# Recognition of an HNH nuclease domain by an antibody Fv

This site on an HNH nuclease domain-containing protein from Peptococcaceae posed a mixed chemical problem. Its strands presented aromatic and aliphatic side chains, while nearby loops carried carboxylates and hydroxyls. A binder had to cover the nonpolar surface without leaving buried polar groups unpaired.

Target sequence: MVSGQNDLKIDRCGAWIRFADYGNVNSDFGWEIDHEKPVAKGGTDDLDNLQPLHWRNNRGKGDNWPNWTCSYSAK

Starting antibody Fv: VH: EVKLEESGGGLVQPGGSMKLSCAASGFNFGLYWMNWVRQSPEKGLEWVAEIDGKRQRSAIYYAESVKERFTILRDDSKSSVYLQMNSLRAEDTGIYYCSRTLLEFGEFIIMFLDVWGAGTTVTVSS VL: DIQMTQSPTSLSASVGETVTITCRTSENVSKHLTWYQQKQGKSPQVLVYNADDLFDGVPSRFSGSGSGTQYSLKINSLQPEDFGTYYCQHFSLSRQTFGGGTKLEIK

Every structure and binding outcome described here was computed rather than measured. Numbering is sequential along each chain and follows no antibody scheme. Binder residues are marked VH or VL, and unmarked residues belong to the target.

## The heavy-chain loops and the acidic rim

The first mutant was VH D52L/M111H. VH D52 had hydrogen-bonded to Y22 and rested against it, while VH M111 lay on L47. Compared with the starting design, the pair was predicted to reduce affinity greatly. No reliable pose emerged, so contacts could not explain the loss, although removing a polar partner and making a nonpolar contact polar were both plausible costs.

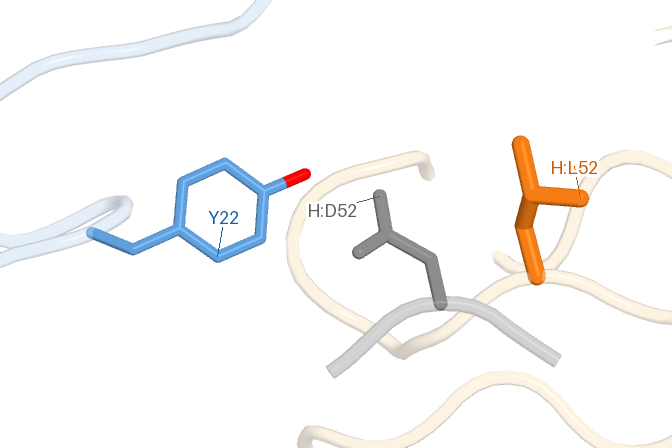
VH D52L beside Y22, with the old side chain gray, the new one orange and target residues blue. Here and below, any dashes link polar atoms that lie close in one sampled model; the discussion ignores those that don't recur across predictions.

VH N28T with VL S92K changed residues that grazed Q5 and the D45 to L47 stretch, respectively. In sum, the prediction was a neutral change. The lysine lay against D45 and formed a salt bridge with D46, but VL E27 also approached D46, perhaps offsetting the attraction. Neither mutation was kept.

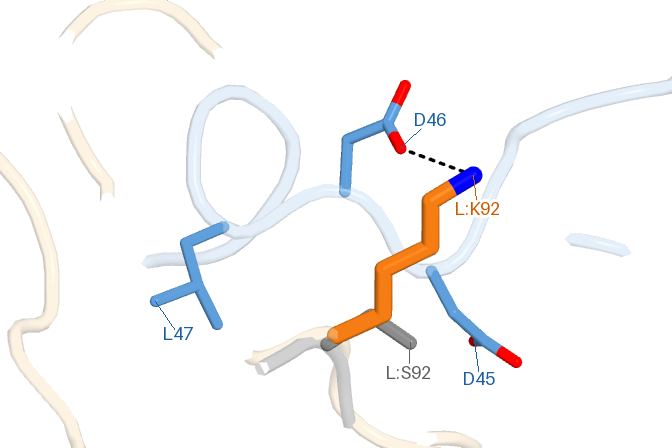
VL S92K beside D45, D46 and L47.

In VH G30S/R57K/E104G, the original glycine had no steady contact, and the arginine paired with E32 near the like-charged R59. The glutamate touched V2, hydrogen-bonded to the side chain and backbone of S3, and formed a salt bridge with K9. The model indicated impaired binding, so the starting design stood. Neither VH S30 nor VH K57 held a contact, and VH G104 only brushed S3. The lost polar interactions probably mattered, though their shares could not be separated.

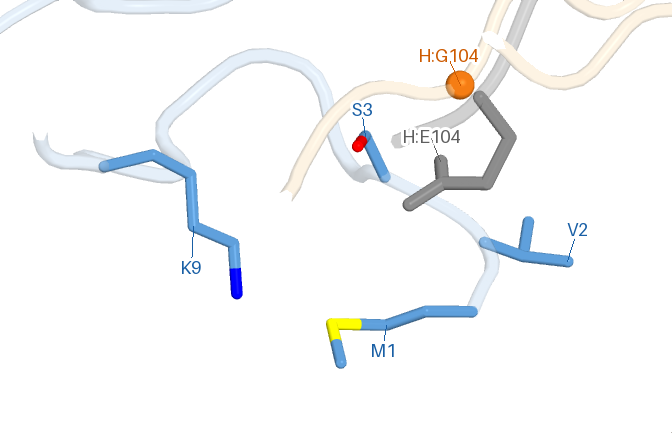
VH E104G with M1, V2, S3 and K9.

## CDR-H2, CDR-H3 and the strand surface

VH G53S/I109F altered a glycine at the edge of Y22 and an isoleucine seated on L50, Q51 and P52. The computed verdict was improved binding, and this became the best design so far. The phenylalanine kept those neighbours and reached W31 and I33, while the serine still only skimmed Y22. Elsewhere, VH W33 gained Y22 and I33, packing around F19 rearranged, and the K9 salt bridge disappeared. Fuller coverage of the hydrophobic strands was a likely reason, but neither mutation was tested alone.

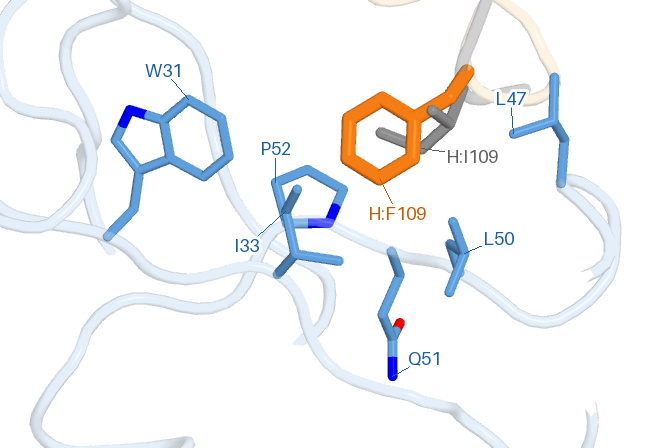
VH I109F among W31, I33, L47, L50, Q51 and P52.

On that background came VH K54R/L102F/G106I. The lysine had lain along Y22 and G23, the leucine had touched V2, and the glycine had no regular partner. With these mutations, binding was predicted to be better, and all three were carried forward. Each position kept its former contacts, or lack of them, while VH E104 regained K9 and VH F105 lost packing against K9, F19 and W31. The restored salt bridge or a less flexible CDR-H3 may have helped, but the contacts gave no clear explanation.

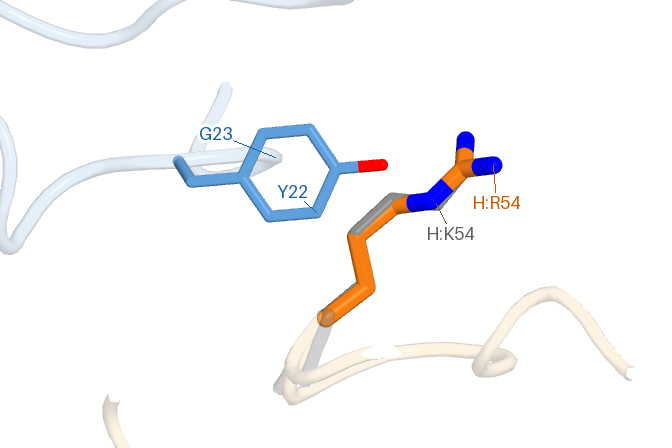
VH K54R beside Y22 and G23.

VH N28H/S53I was combined with VL L93V. VH N28 by now hydrogen-bonded to Q5, VH S53 skimmed Y22, and VL L93 touched D45 and L50, bonding backbone to backbone with D45. Against the best design so far, the mutant was predicted to reduce affinity sharply. The valine preserved the leucine's contacts. VH I53 pressed onto Y22, which lost its packing with VH W33, VH D52 and VH R54 despite a new hydrogen bond from the tryptophan. This suggested crowding around the tyrosine.

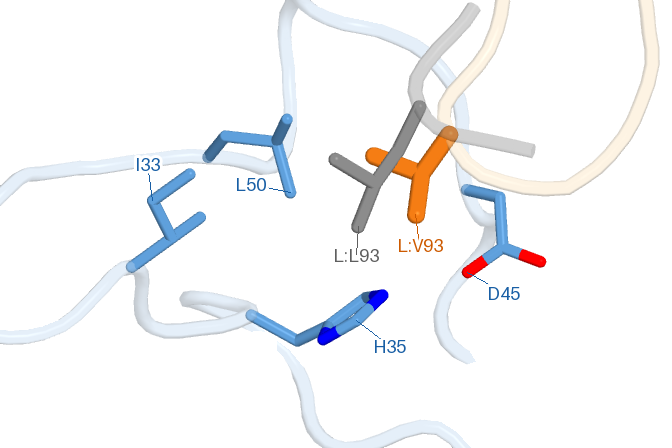
VL L93V with I33, H35, D45 and L50.

VH N28H/F102Y changed the partners of Q5 and V2. The predicted result amounted to a neutral change, and neither mutation was retained. The tyrosine still covered V2, while the histidine left Q5. That hydrogen bond therefore seemed dispensable, making VH N28H an unlikely cause of the preceding loss.

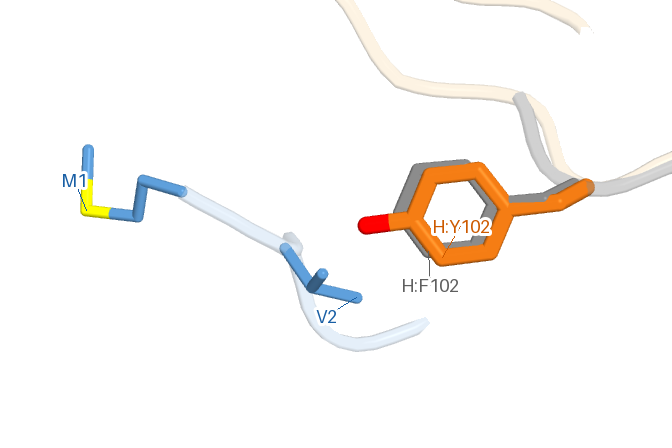
VH F102Y beside M1 and V2.

## The third loops of VH and VL

VH F105D with VL S92T replaced a phenylalanine that rested on P52 and bonded to K9 through its backbone, and a serine that now lay against D45. Modelling returned impaired binding. The threonine touched D45 and D46, but the aspartate found no lasting partner, and neighbouring VH E104 lost its bonds to S3 and K9. Placing a charge where a ring had met nonpolar surface probably unsettled CDR-H3.

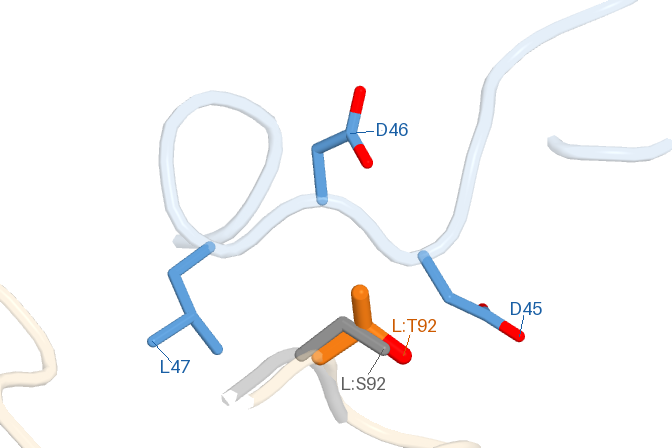
VL S92T beside D45, D46 and L47.

VH S53Q with VL S92G exchanged the serines adjoining Y22 and D45. The computed verdict was much worsened binding. The glycine scarcely reached D45, while the glutamine settled on Y22 and VH R54 lost that contact. The resemblance to VH S53I again suggested limited room, although the glycine may have contributed.

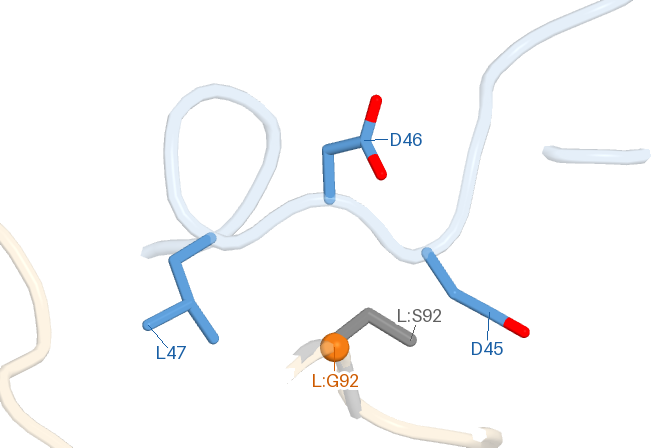
VL S92G beside D45, D46 and L47.

VH L31N/E104D/F108T changed a leucine on Q5 and A20, the glutamate bonded to S3 and K9, and a phenylalanine grazing L47 and D48. With these mutations, binding was expected to be comparable, and they were not adopted. The asparagine kept A20, and the threonine stayed peripheral. The aspartate retained the K9 salt bridge, touched V2 and bonded to the S3 backbone, so a shorter acid apparently sufficed.

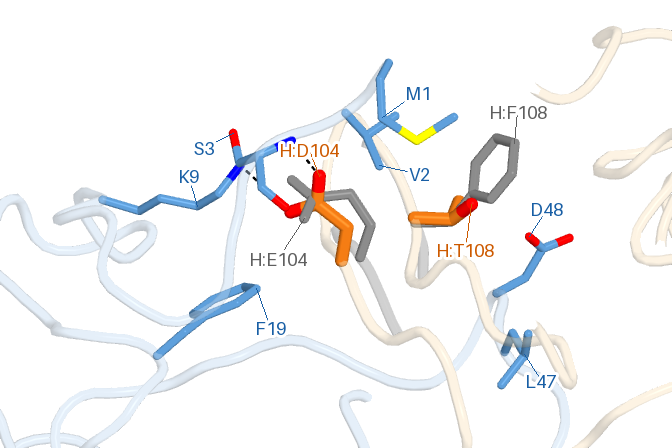
VH E104D/F108T with V2, S3, K9, F19, L47 and D48.

VH F109Y with VL L93Y put tyrosines in place of the ring on the strand surface and the leucine on D45 and L50. Relative to the best design so far, this was predicted to reduce affinity greatly. The complex could not be modelled confidently, leaving the cause open. An unpaired buried hydroxyl and excess bulk near L50 were both possibilities.

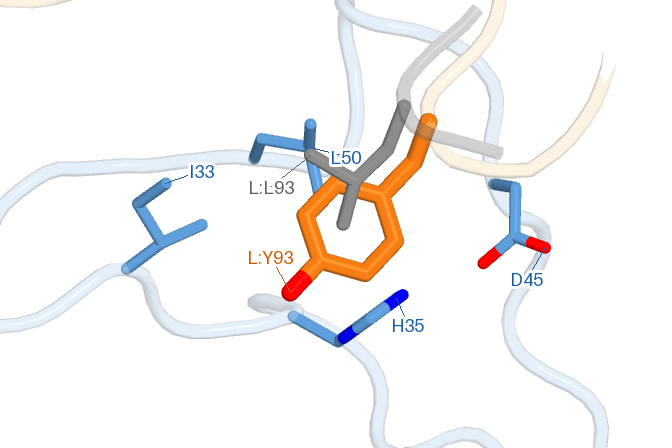
VL L93Y with I33, H35, D45 and L50.

VH F109S with VL F91R replaced that same ring, which spanned W31, I33 and L50 to P52, and another that just reached L47. Overall, the prediction was neutral, and the mutant was set aside. Both new residues only brushed L47. The pose shifted, bringing VH L31 onto F19 and VH F105 onto D7 and K9, while VH E104 lost its bonds. The new arrangement may have compensated for the missing ring, which was evidently not indispensable in the model.

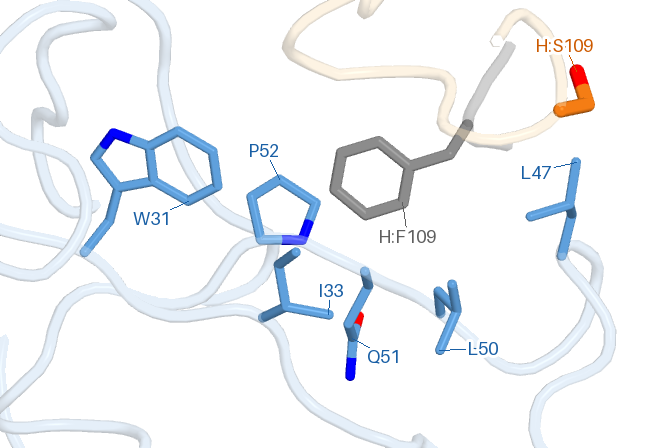
VH F109S with W31, I33, L47, L50, Q51 and P52.

## Around the target's aspartate-rich loop

VH N28D/F108E placed acids at a position bonded to Q5 and one bordering L47 and D48. The model showed essentially unaltered binding, and neither was kept. The new side chains only grazed Q5 and D48, respectively. VL H32 lost its hold on D48, possibly because of the added charge nearby, with little apparent cost.

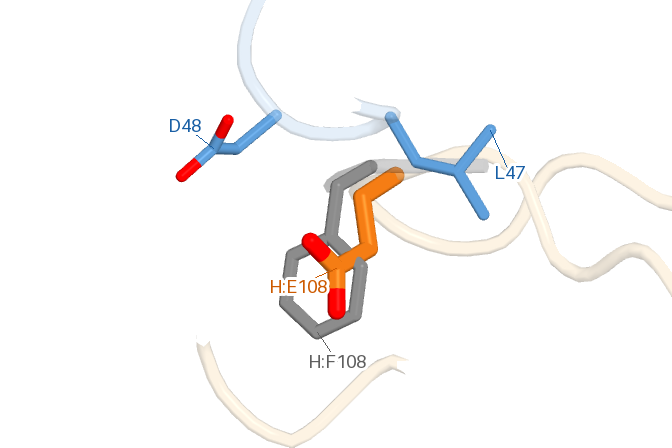
VH F108E beside L47 and D48.

In VL H32F/S92Y/S94N, the histidine had touched L47 and hydrogen-bonded to D48. Both serines had contacted D45, with VL S94 donating a hydrogen bond. The predicted verdict was severely worsened binding. In a shifted pose, the phenylalanine kept only L47, the tyrosine lay on D45, the asparagine had no stable contact, and VH R54 left Y22. Withdrawing donors from both aspartates together probably cost more than releasing D48 alone.

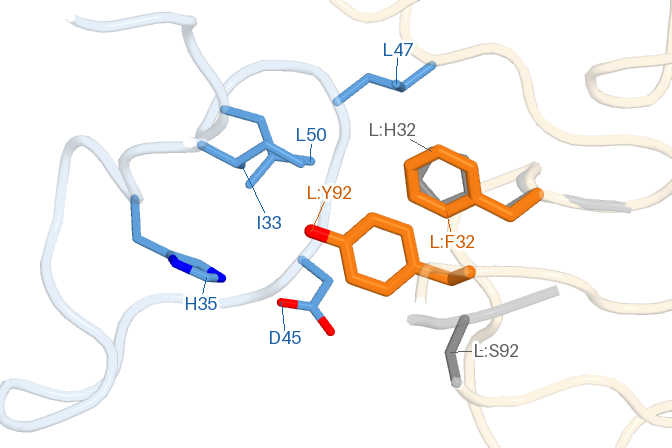
VL H32F/S92Y near I33, H35, D45, L47 and L50, with the old binder laid onto the new pose.

VH L31F was joined with VL S30H/F91L. The leucine had covered Q5 and A20, the serine had hydrogen-bonded to D48, and the phenylalanine had skimmed L47. With these mutations, binding was expected to be poorer. VH F31 and VL L91 kept their predecessors' contacts, but VL H30 met D48 without a hydrogen bond. Bonds from VH N28 to Q5 and VH E104 to S3 also vanished, suggesting an accumulation of small losses.

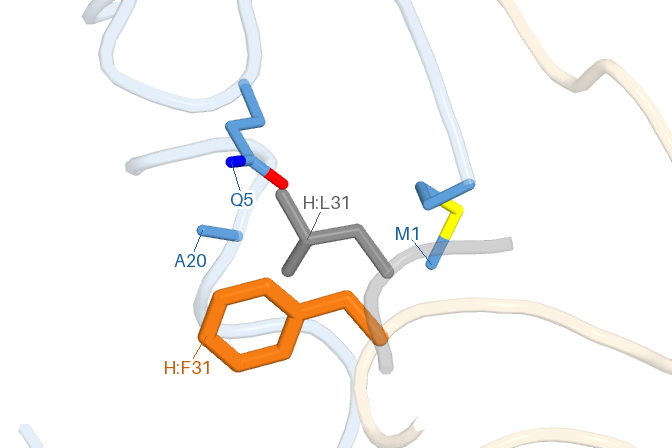
VH L31F with M1, Q5 and A20.

VH S53E with VL L93M changed the serine at the edge of Y22 and the leucine on D45 and L50. Compared with the best design so far, the pair was predicted to reduce affinity greatly. The methionine kept the leucine's contacts and added I33 and H35. The glutamate had no steady partner, and VH R54 again lost Y22. Disturbance of CDR-H2 seemed the likelier cause, though a penalty from methionine could not be excluded.

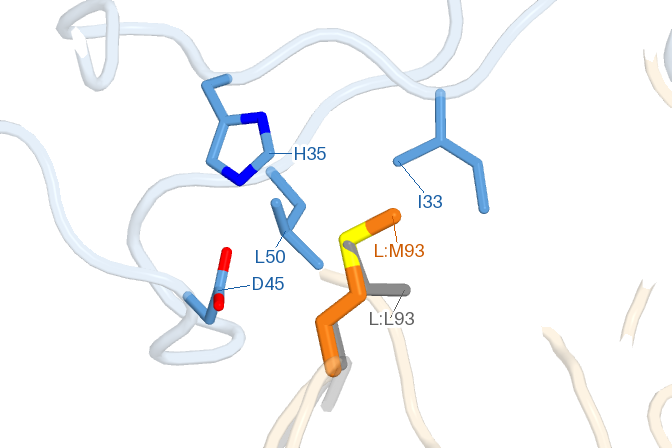
VL L93M with I33, H35, D45 and L50.

## The interface as a whole

The best design overall carried VH G53S/K54R/L102F/G106I/I109F and an unchanged VL. It was predicted to bind far better than the start, with a confidently modelled interface.

Final sequence: VH: EVKLEESGGGLVQPGGSMKLSCAASGFNFGLYWMNWVRQSPEKGLEWVAEIDSRRQRSAIYYAESVKERFTILRDDSKSSVYLQMNSLRAEDTGIYYCSRTFLEFIEFFIMFLDVWGAGTTVTVSS VL: DIQMTQSPTSLSASVGETVTITCRTSENVSKHLTWYQQKQGKSPQVLVYNADDLFDGVPSRFSGSGSGTQYSLKINSLQPEDFGTYYCQHFSLSRQTFGGGTKLEIK

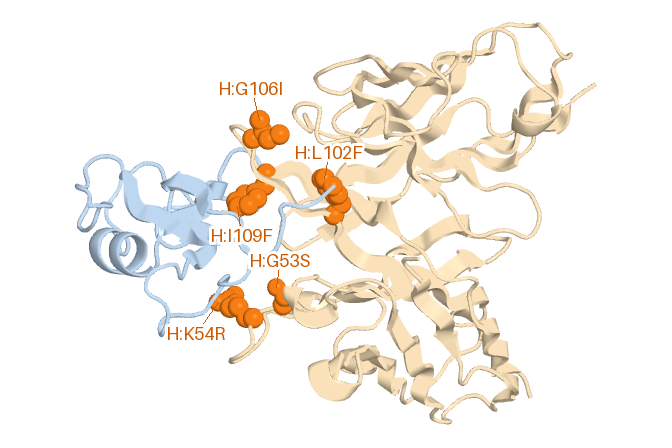
The whole final complex, with the target pale blue, the binder pale orange and side chains that differ from the start as orange spheres.

The predictions favored a nonpolar CDR-H3 face, with VH F109 across the strands, VH F105 on P52, VH L103 on F19, VH M111 on L47, and phenylalanine or tyrosine at VH 102 against V2. Serine at VH 109 was tolerated alongside VL F91R in a shifted pose. Y22 was best enclosed by VH W33, VH D52 and VH R54, with a small residue at VH 53.

At the polar margins, the predictions favored an acid of either length at VH 104, and hydrogen-bond donors at VL 30, VL 32 and VL 94 facing D48 and D45. Leucine remained the safest choice at VL 93, although its replacements always accompanied other suspect mutations. VH 28 and VH 108 accepted varied side chains.

The changes to avoid, as inferred from these combined mutations, were bulk at VH 53, loss of the acids at VH 52 or VH 104, aspartate at VH 105, tyrosines together at VH 109 and VL 93, and removal of several donors from the target's aspartates at once.